# A nanobody interface with a helix-turn-helix protein from Rahnella

## The starting design

The starting design was a 120-residue nanobody (VHH) modelled against a helix-turn-helix protein from Rahnella. Residues are numbered sequentially along each chain, without an antibody numbering scheme.

Target sequence: MTPSSVETFLSQLSENERRLFIERLSAVQRLPFEPSGLTPLIIQKMKQQNITYQEMALQIGVSLSTFKRIVADPAGSKTINLNALLKELGINVWLEK

Starting nanobody: QVQLQESGGGLVQAGGSLRLSCAASGSSLSGFSVGWYRQAPGKQRELVAHSRSDGVTFYADSVKGRFTISRDNAKNTVYLQMNSLKPEDTAVYYCNARKAYYYGGADDYWGQGTQVTVSS

The predicted pose of the binder on its target:
Amino acid sequence: MTPSSVETFLSQLSENERRLFIERLSAVQRLPFEPSGLTPLIIQKMKQQNITYQEMALQIGVSLSTFKRIVADPAGSKTINLNALLKELGINVWLEK
Amino acid sequence: QVQLQESGGGLVQAGGSLRLSCAASGSSLSGFSVGWYRQAPGKQRELVAHSRSDGVTFYADSVKGRFTISRDNAKNTVYLQMNSLKPEDTAVYYCNARKAYYYGGADDYWGQGTQVTVSS
Repeated sequence: MTPSSVETFLSQLSENERRLFIERLSAVQRLPFEPSGLTPLIIQKMKQQNITYQEMALQIGVSLSTFKRIVADPAGSKTINLNALLKELGINVWLEK
Repeated sequence: QVQLQESGGGLVQAGGSLRLSCAASGSSLSGFSVGWYRQAPGKQRELVAHSRSDGVTFYADSVKGRFTISRDNAKNTVYLQMNSLKPEDTAVYYCNARKAYYYGGADDYWGQGTQVTVSS
């Protein structure tokens, strides 16, 4: 498919169809869930979204010191806190079978 | 696109109350996290009240028990009820709406701010 053909295809999609297309392409870019390796991704997403540690801590309902511990050791954190953090950053976790 | 418009700021005596409103247009705030920030001259902005998209709310220690964030989905409006106001609450208050998407990226919208001045 040439770049011109891709542009033509995309221009013919409705807004809903475009969202569905993006959703299916995004599903191909999955990473294995490795909690011990989440720290760089969390930091990257916070920088991209311009959110400070203090702001994110409040947004997920934990103290700043608790938030620092979550970022330093996501695998050792409570699941409810890690889930809230990932959801606020737009990091989706899926189960496959 | 979402456009946010704050209102309800003004001058109030210490101990008084104000209710700030943040009216959204262009799209529904459904699915957004919303928050109120404040910034006094020469200081960094401070998130004082947050409402997650699931409706759970959190507050900075400096305002806990005095401020209440709420939503009216029918009016597409977010409120900040501010009671027992102190001179230290004097600032420009900004409304923020944010939504992170599963495919990456985030929408992040800010209002223009409304001045709150608390006299002693």

The nanobody met the target with both its framework and its loops. Framework residues Y37 and L47 lay against the target's E55, which also formed a salt bridge with the binder's R45. L47 and the CDR2 residues H50 and F58 together covered the target's L58 to G61. The binder's S33, in CDR1, and R98, in CDR3, converged on the target's E88, while the rest of CDR3 reached target residues Q49, L89, N92 and I22.

Each variant carried one mutation and was compared with the reference, meaning the best design up to that point. All structures and effects described here were computed, and none was measured experimentally.

## The binder's loops around target residues Q59 and E88

S33R placed a long, positively charged side chain in CDR1, where serine had hydrogen-bonded to the target's E88. The variant was a poorer predicted binder and could not be placed reliably on the target. Although arginine complements glutamate in charge, it may have been too large for this site.

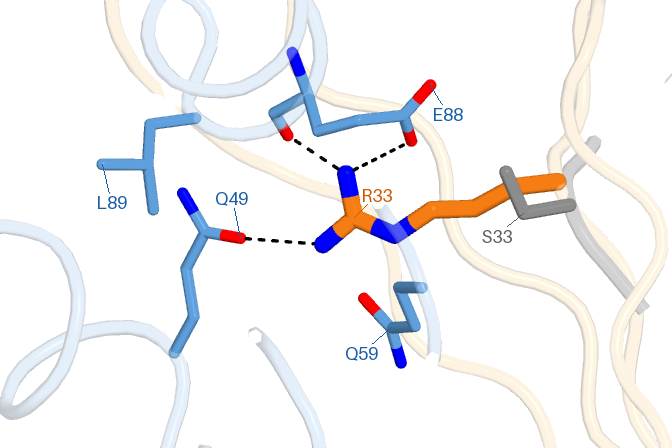
S33R near target residues Q59 and E88, with the old side chain in gray, the new one in orange and the target's residues in blue. Only one of the repeated predictions is pictured each time, with dashes for its possible hydrogen bonds; some don't hold up in repeat predictions, and the text doesn't count them.

In CDR2, H50F replaced a histidine that rested against the target's Q59. This mutation was expected to hurt, and the binding pose became uncertain. Phenylalanine is somewhat larger and lacks the ring nitrogens of histidine, so it may have been a poor neighbour for a polar amide.

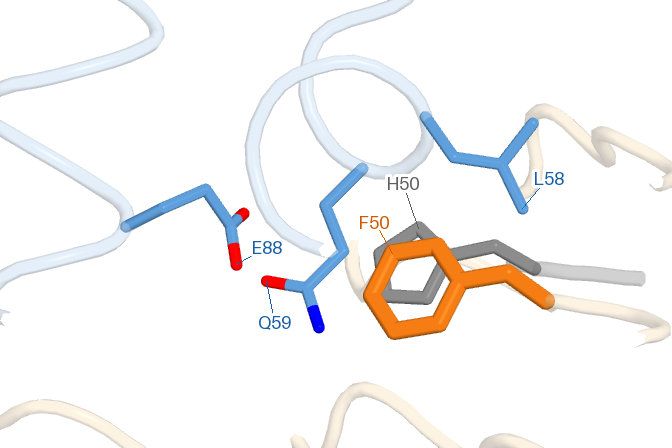
H50F with target residues L58, Q59 and E88.

R98D reversed the charge of a CDR3 residue that lay against the target's I51 and hydrogen-bonded to its Q49 and the backbone of E88. The variant was predicted to bind far more weakly, with no dependable pose. Aspartate probably could not span these partners or donate the same hydrogen bonds, and it would bring negative charge close to E88.

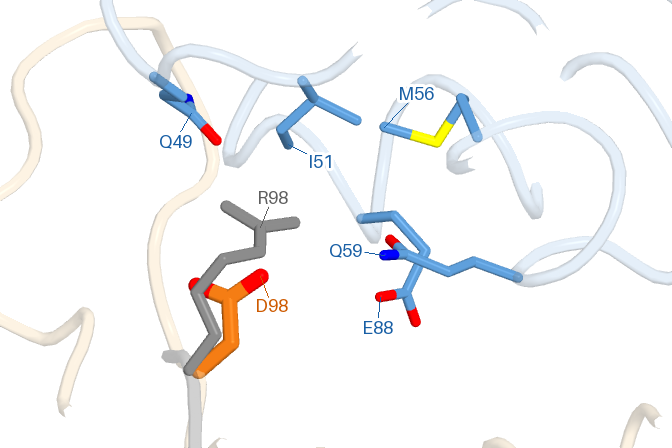
R98D, laid onto the earlier design's pose, with target residues Q49, I51, Q59 and E88.

Further along CDR3, Y102F removed the hydroxyl from a tyrosine in contact with the target's N92. Predicted binding was essentially unchanged, and the starting design remained the reference. The phenylalanine touched the target's I91, while its backbone hydrogen-bonded to K45 and to the backbone of G90. The hydroxyl thus appeared dispensable.

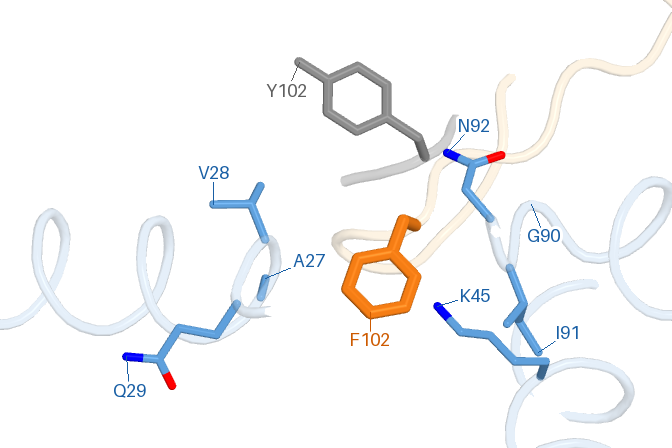
Y102F with target residues K45, G90, I91 and N92.

S33T added a methyl group to the binder's serine, the hydrogen-bond partner of the target's E88. This variant underperformed by a wide margin in silico and yielded no trustworthy pose. Since threonine retains a hydroxyl, the likely difficulty was its branch next to the backbone, which could crowd the site or turn the hydroxyl away.

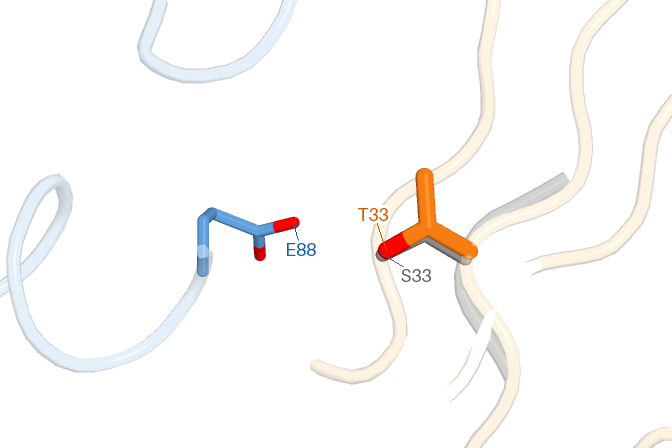
S33T, laid onto the earlier design's pose, with target residue E88.

## CDR3 along target residues L89 to W94

A100T enlarged a CDR3 alanine that touched the target's L89. The variant was predicted to bind more tightly and became the reference. The threonine lay against the target's G90. Because glycine leaves the main chain exposed, a compact branched side chain may have filled space that alanine left open.

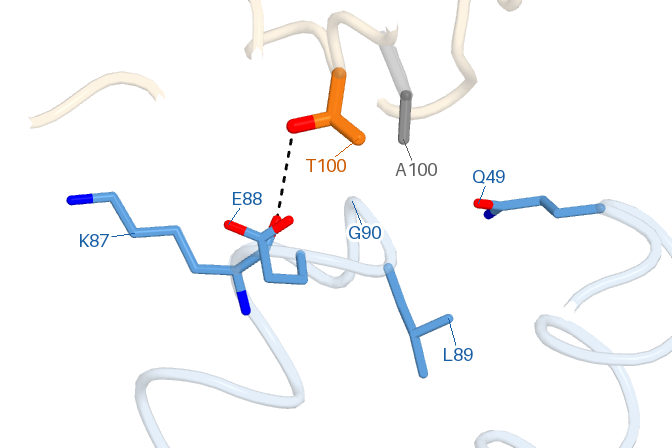
A100T with target residues E88, L89 and G90.

T100S then removed the methyl group from the threonine beside the target's G90. The result was a poorer predicted binder, so threonine stayed. Serine formed hydrogen bonds to the target's Q49 and the backbone of E88 in place of the G90 contact. These apparently did not compensate, suggesting that nonpolar bulk mattered more here than a hydroxyl.

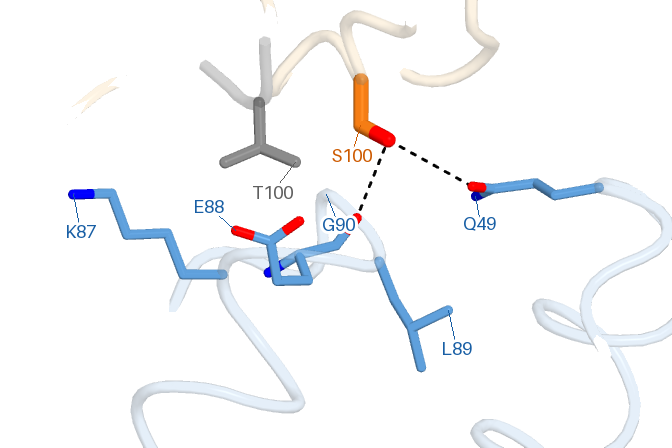
T100S with target residues Q49, E88 and G90.

In the new reference, the binder's Y102 rested against the target's W94 and hydrogen-bonded through its backbone to N92. Y102N replaced its ring with a small amide. The variant performed much like the reference in silico and was not adopted. Both contacts persisted, although the binder's R98 lost a hydrogen bond to the target's Q59. An aromatic ring did not seem necessary at this position.

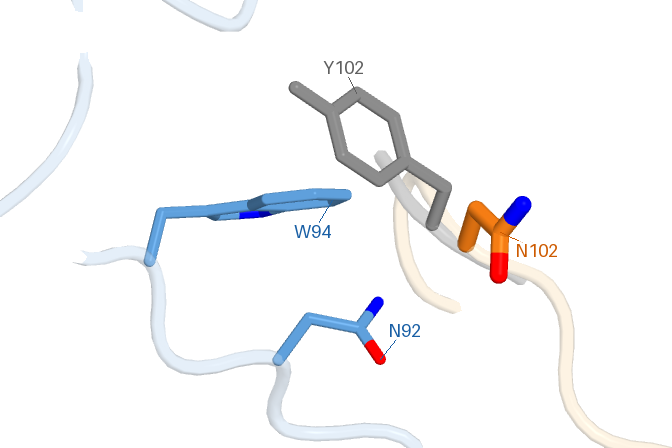
Y102N with target residues N92 and W94.

## CDR2 over target residues L58 to G61

F58V shortened the binder's F58, whose ring spanned the target's L58, Q59, I60 and G61. The variant was predicted to bind worse. Valine reached only L58 and Q59 of that stretch, and the binder's Y37 lost a hydrogen bond to Q59. A short side chain branching near the backbone probably could not extend far enough toward the target's G61.

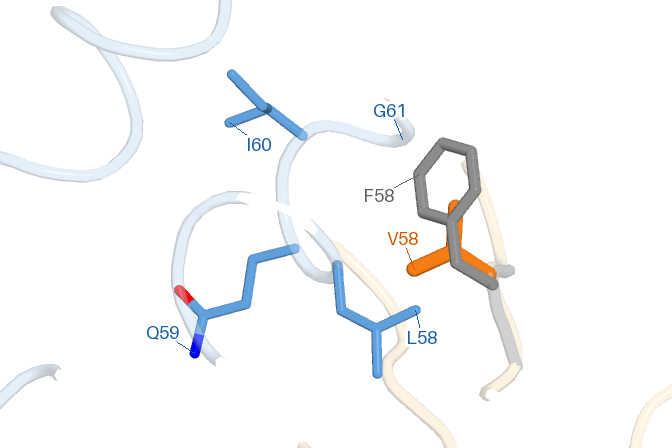
F58V with target residues L58, Q59, I60 and G61.

F58L substituted leucine for the same ring over the target's L58 to G61. It outperformed the reference in silico and was carried forward alongside A100T. The leucine contacted the target's Q59 and G61, and the binder's R52 gained a hydrogen bond to the backbone of Q59. Leucine may have kept the reach that valine lacked while letting CDR2 settle closer than phenylalanine allowed.

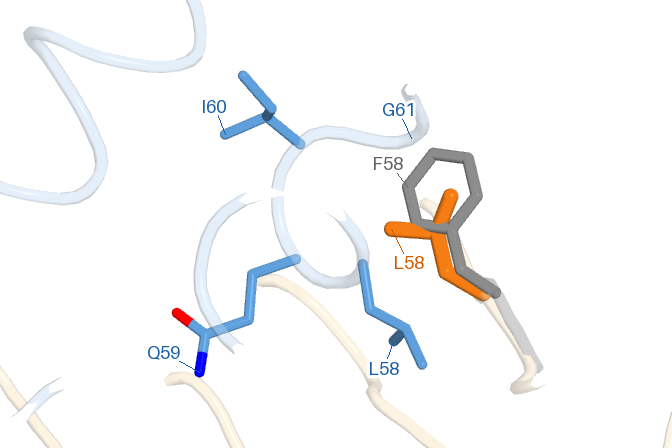
F58L with target residues L58, Q59, I60 and G61.

## CDR3 and the neighbouring loops

Y103F removed the hydroxyl from a CDR3 tyrosine that by then had no consistent contact with the target. The mutation was expected neither to help nor to hurt, and was set aside. Phenylalanine only grazed the target's V28 and N92, as might be expected of a position at the edge of the interface.

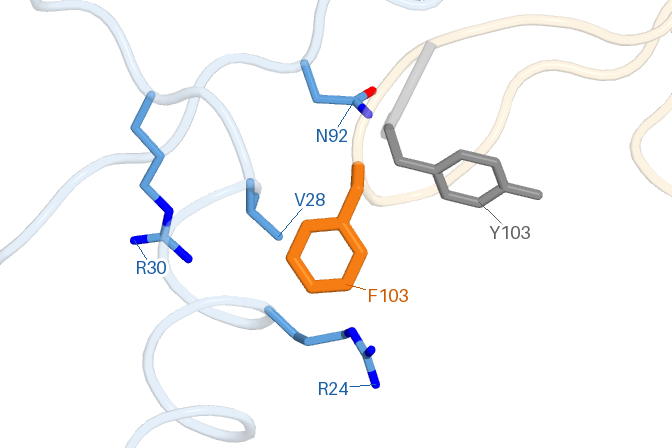
Y103F with target residues R24, V28 and N92.

T100P introduced proline where the binder's threonine, in this reference, lay against the target's L89 and G90. Predicted binding stayed about level, and threonine was retained. Proline preserved both contacts, and the backbone of the binder's Y102 gained a hydrogen bond to the target's K45. As proline has no hydroxyl, this supported the view that position 100 mainly supplied compact nonpolar bulk.

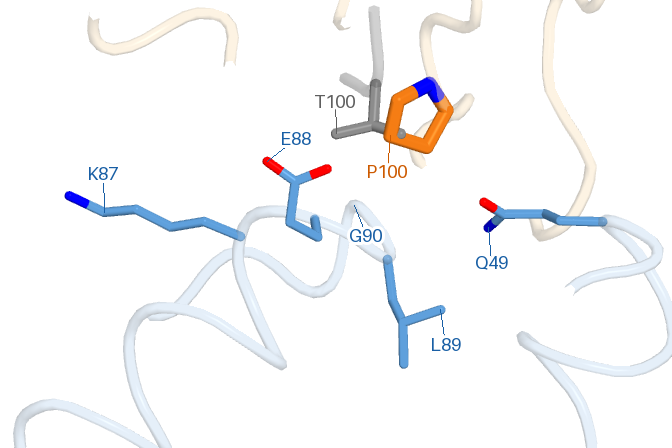
T100P with target residues E88, L89 and G90.

Back in CDR1, S33N exchanged the hydroxyl that bonded to the target's E88 for an amide. The variant was predicted to bind more weakly. Asparagine still hydrogen-bonded to E88, but the binder's R52 no longer rested against that glutamate. Together with the arginine and threonine variants, this suggested a confined site in which anything larger than serine disturbed its surroundings.

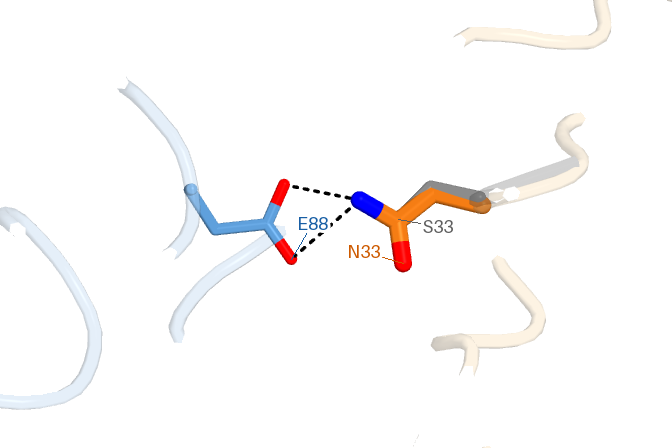
S33N with target residue E88.

D108Q replaced a CDR3 aspartate that made no lasting contact with the target. This variant was a better predicted binder and became the reference, keeping A100T and F58L. The glutamine hydrogen-bonded to the backbone of the target's Q49. Elsewhere, the backbone of the binder's Y101 gained a bond to the target's N92, while the binder's L58 lost contact with the target's Q59. The benefit could have come from the new bonds or from removing a negative charge.

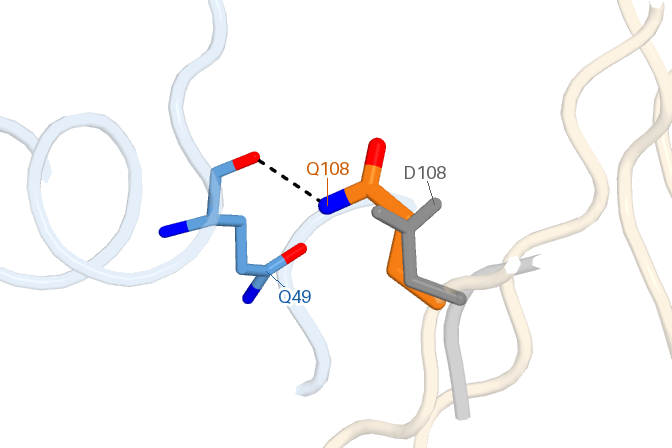
D108Q with target residue Q49.

In CDR2, Y59F removed the hydroxyl from a binder tyrosine that only brushed the target's L58. The variant was predicted to bind about as well as the reference and was not kept. Phenylalanine made the same marginal contact, so the hydroxyl probably contributed little.

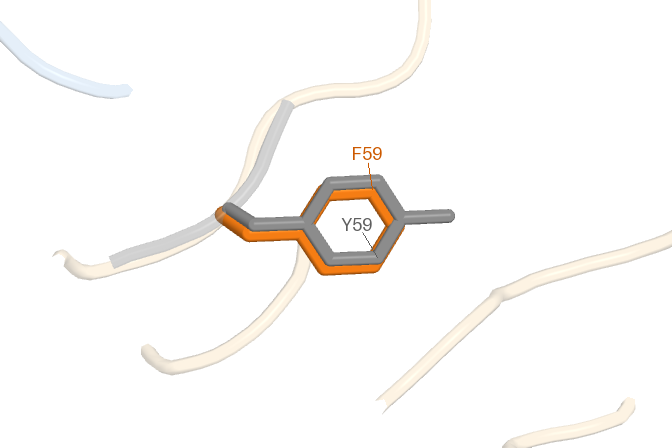
Y59F, with no target residue close enough to be drawn.

Y103D put a short acidic side chain in place of the binder's tyrosine, which now lightly touched the target's A27, V28 and N92. It made no appreciable difference in silico, and the reference stood. Aspartate had no regular target partner, and the backbone bond from the binder's Y101 to the target's N92 disappeared. Those contacts apparently carried little weight.

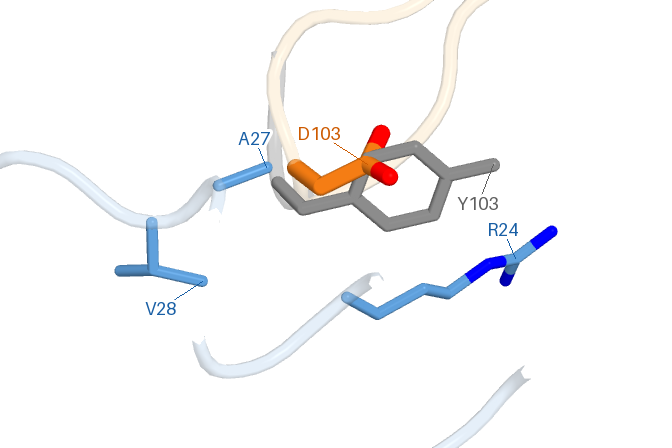
Y103D with target residues R24, A27 and V28.

Y103E tested a longer acid in place of the same tyrosine near the target's A27, V28 and N92. Predicted binding was again comparable, and tyrosine remained. Glutamate made only glancing contact with A27 and N92. The tolerance of both rings and acids implied that this side chain was largely exposed to solvent.

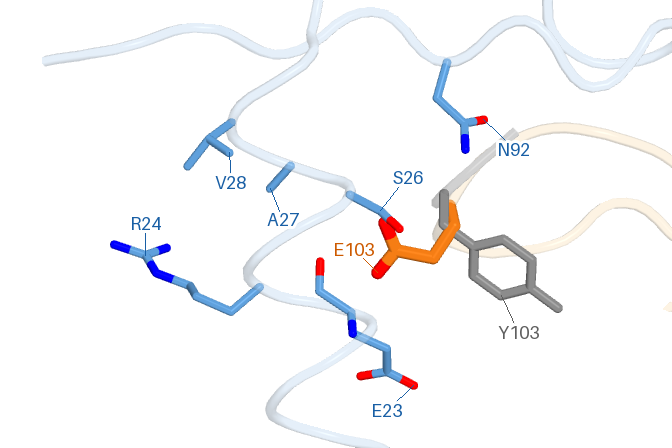
Y103E with target residues R24, A27, V28 and N92.

Q108T shortened the binder's glutamine, which bonded to the backbone of the target's Q49. The variant matched the reference in silico without displacing it. Threonine made no persistent target contact, so that hydrogen bond appeared unnecessary. The earlier gain from D108Q therefore more likely reflected the loss of aspartate, perhaps of its charge.

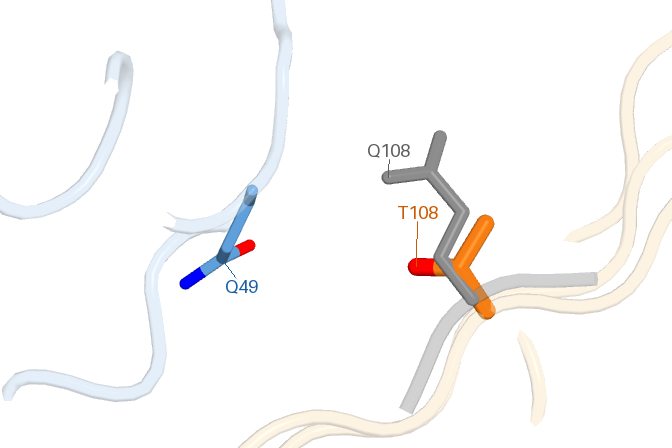
Q108T with target residue Q49.

Y102R introduced a positive charge at the binder position that lay against the target's W94 and bonded through its backbone to N92. The effect on predicted binding was negligible, and the mutation was not retained. Arginine kept both contacts. The binder's Y103 also came to touch W94, while its T100 traded contact with the target's L89 for a hydrogen bond to the backbone of K87. Like phenylalanine and asparagine, arginine was probably tolerated because the hydrogen bonding here depended on the main chain.

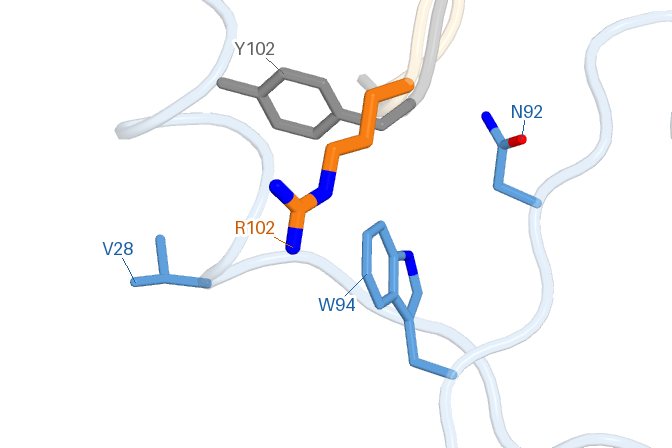
Y102R with target residues V28, N92 and W94.

## The resulting interface

The best design combined F58L, A100T and D108Q. It was predicted to bind far better than the starting nanobody, and its interface was modelled with confidence.

Final nanobody: QVQLQESGGGLVQAGGSLRLSCAASGSSLSGFSVGWYRQAPGKQRELVAHSRSDGVTLYADSVKGRFTISRDNAKNTVYLQMNSLKPEDTAVYYCNARKTYYYGGADQYWGQGTQVTVSS

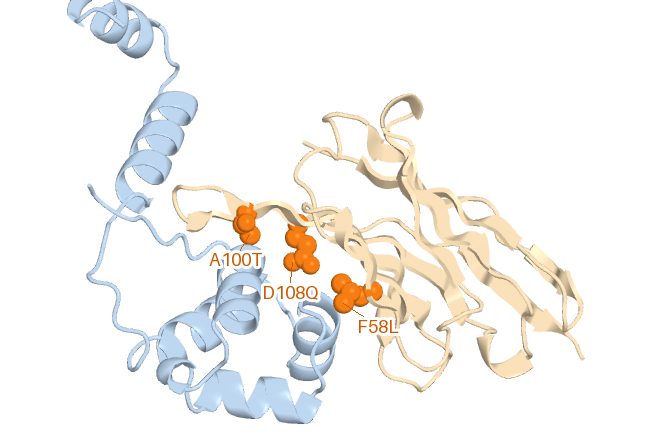
The whole final complex, with the target in pale blue, the binder in pale orange and the side chains that differ from the start as orange spheres.

The predictions favored a polar core around the target's Q49, Q59 and E88. In the final model, the binder's R98 hydrogen-bonded to each of these, formed a salt bridge with E88 and lay against I51. A small serine at binder position 33 bonded to E88, histidine at 50 rested against Q59, and R52 linked the Q59 backbone with E88. Framework residues Y37, R45 and L47 held the target's E55 and its neighbours, although neither they nor R52 were varied.

Around that core, the preferred binder side chains were leucine at 58, a compact residue such as threonine or proline at 100 against the target's L89 and G90, and an uncharged one such as glutamine or threonine at 108. Binder positions 101 and 102 engaged the target's N92 through their backbones, and positions 59, 102 and 103 tolerated every replacement tried. The predictions argued against enlarging the binder's S33, reversing the charge at 98, placing phenylalanine at 50, shrinking position 58 to valine or position 100 to serine or alanine, and leaving aspartate at 108.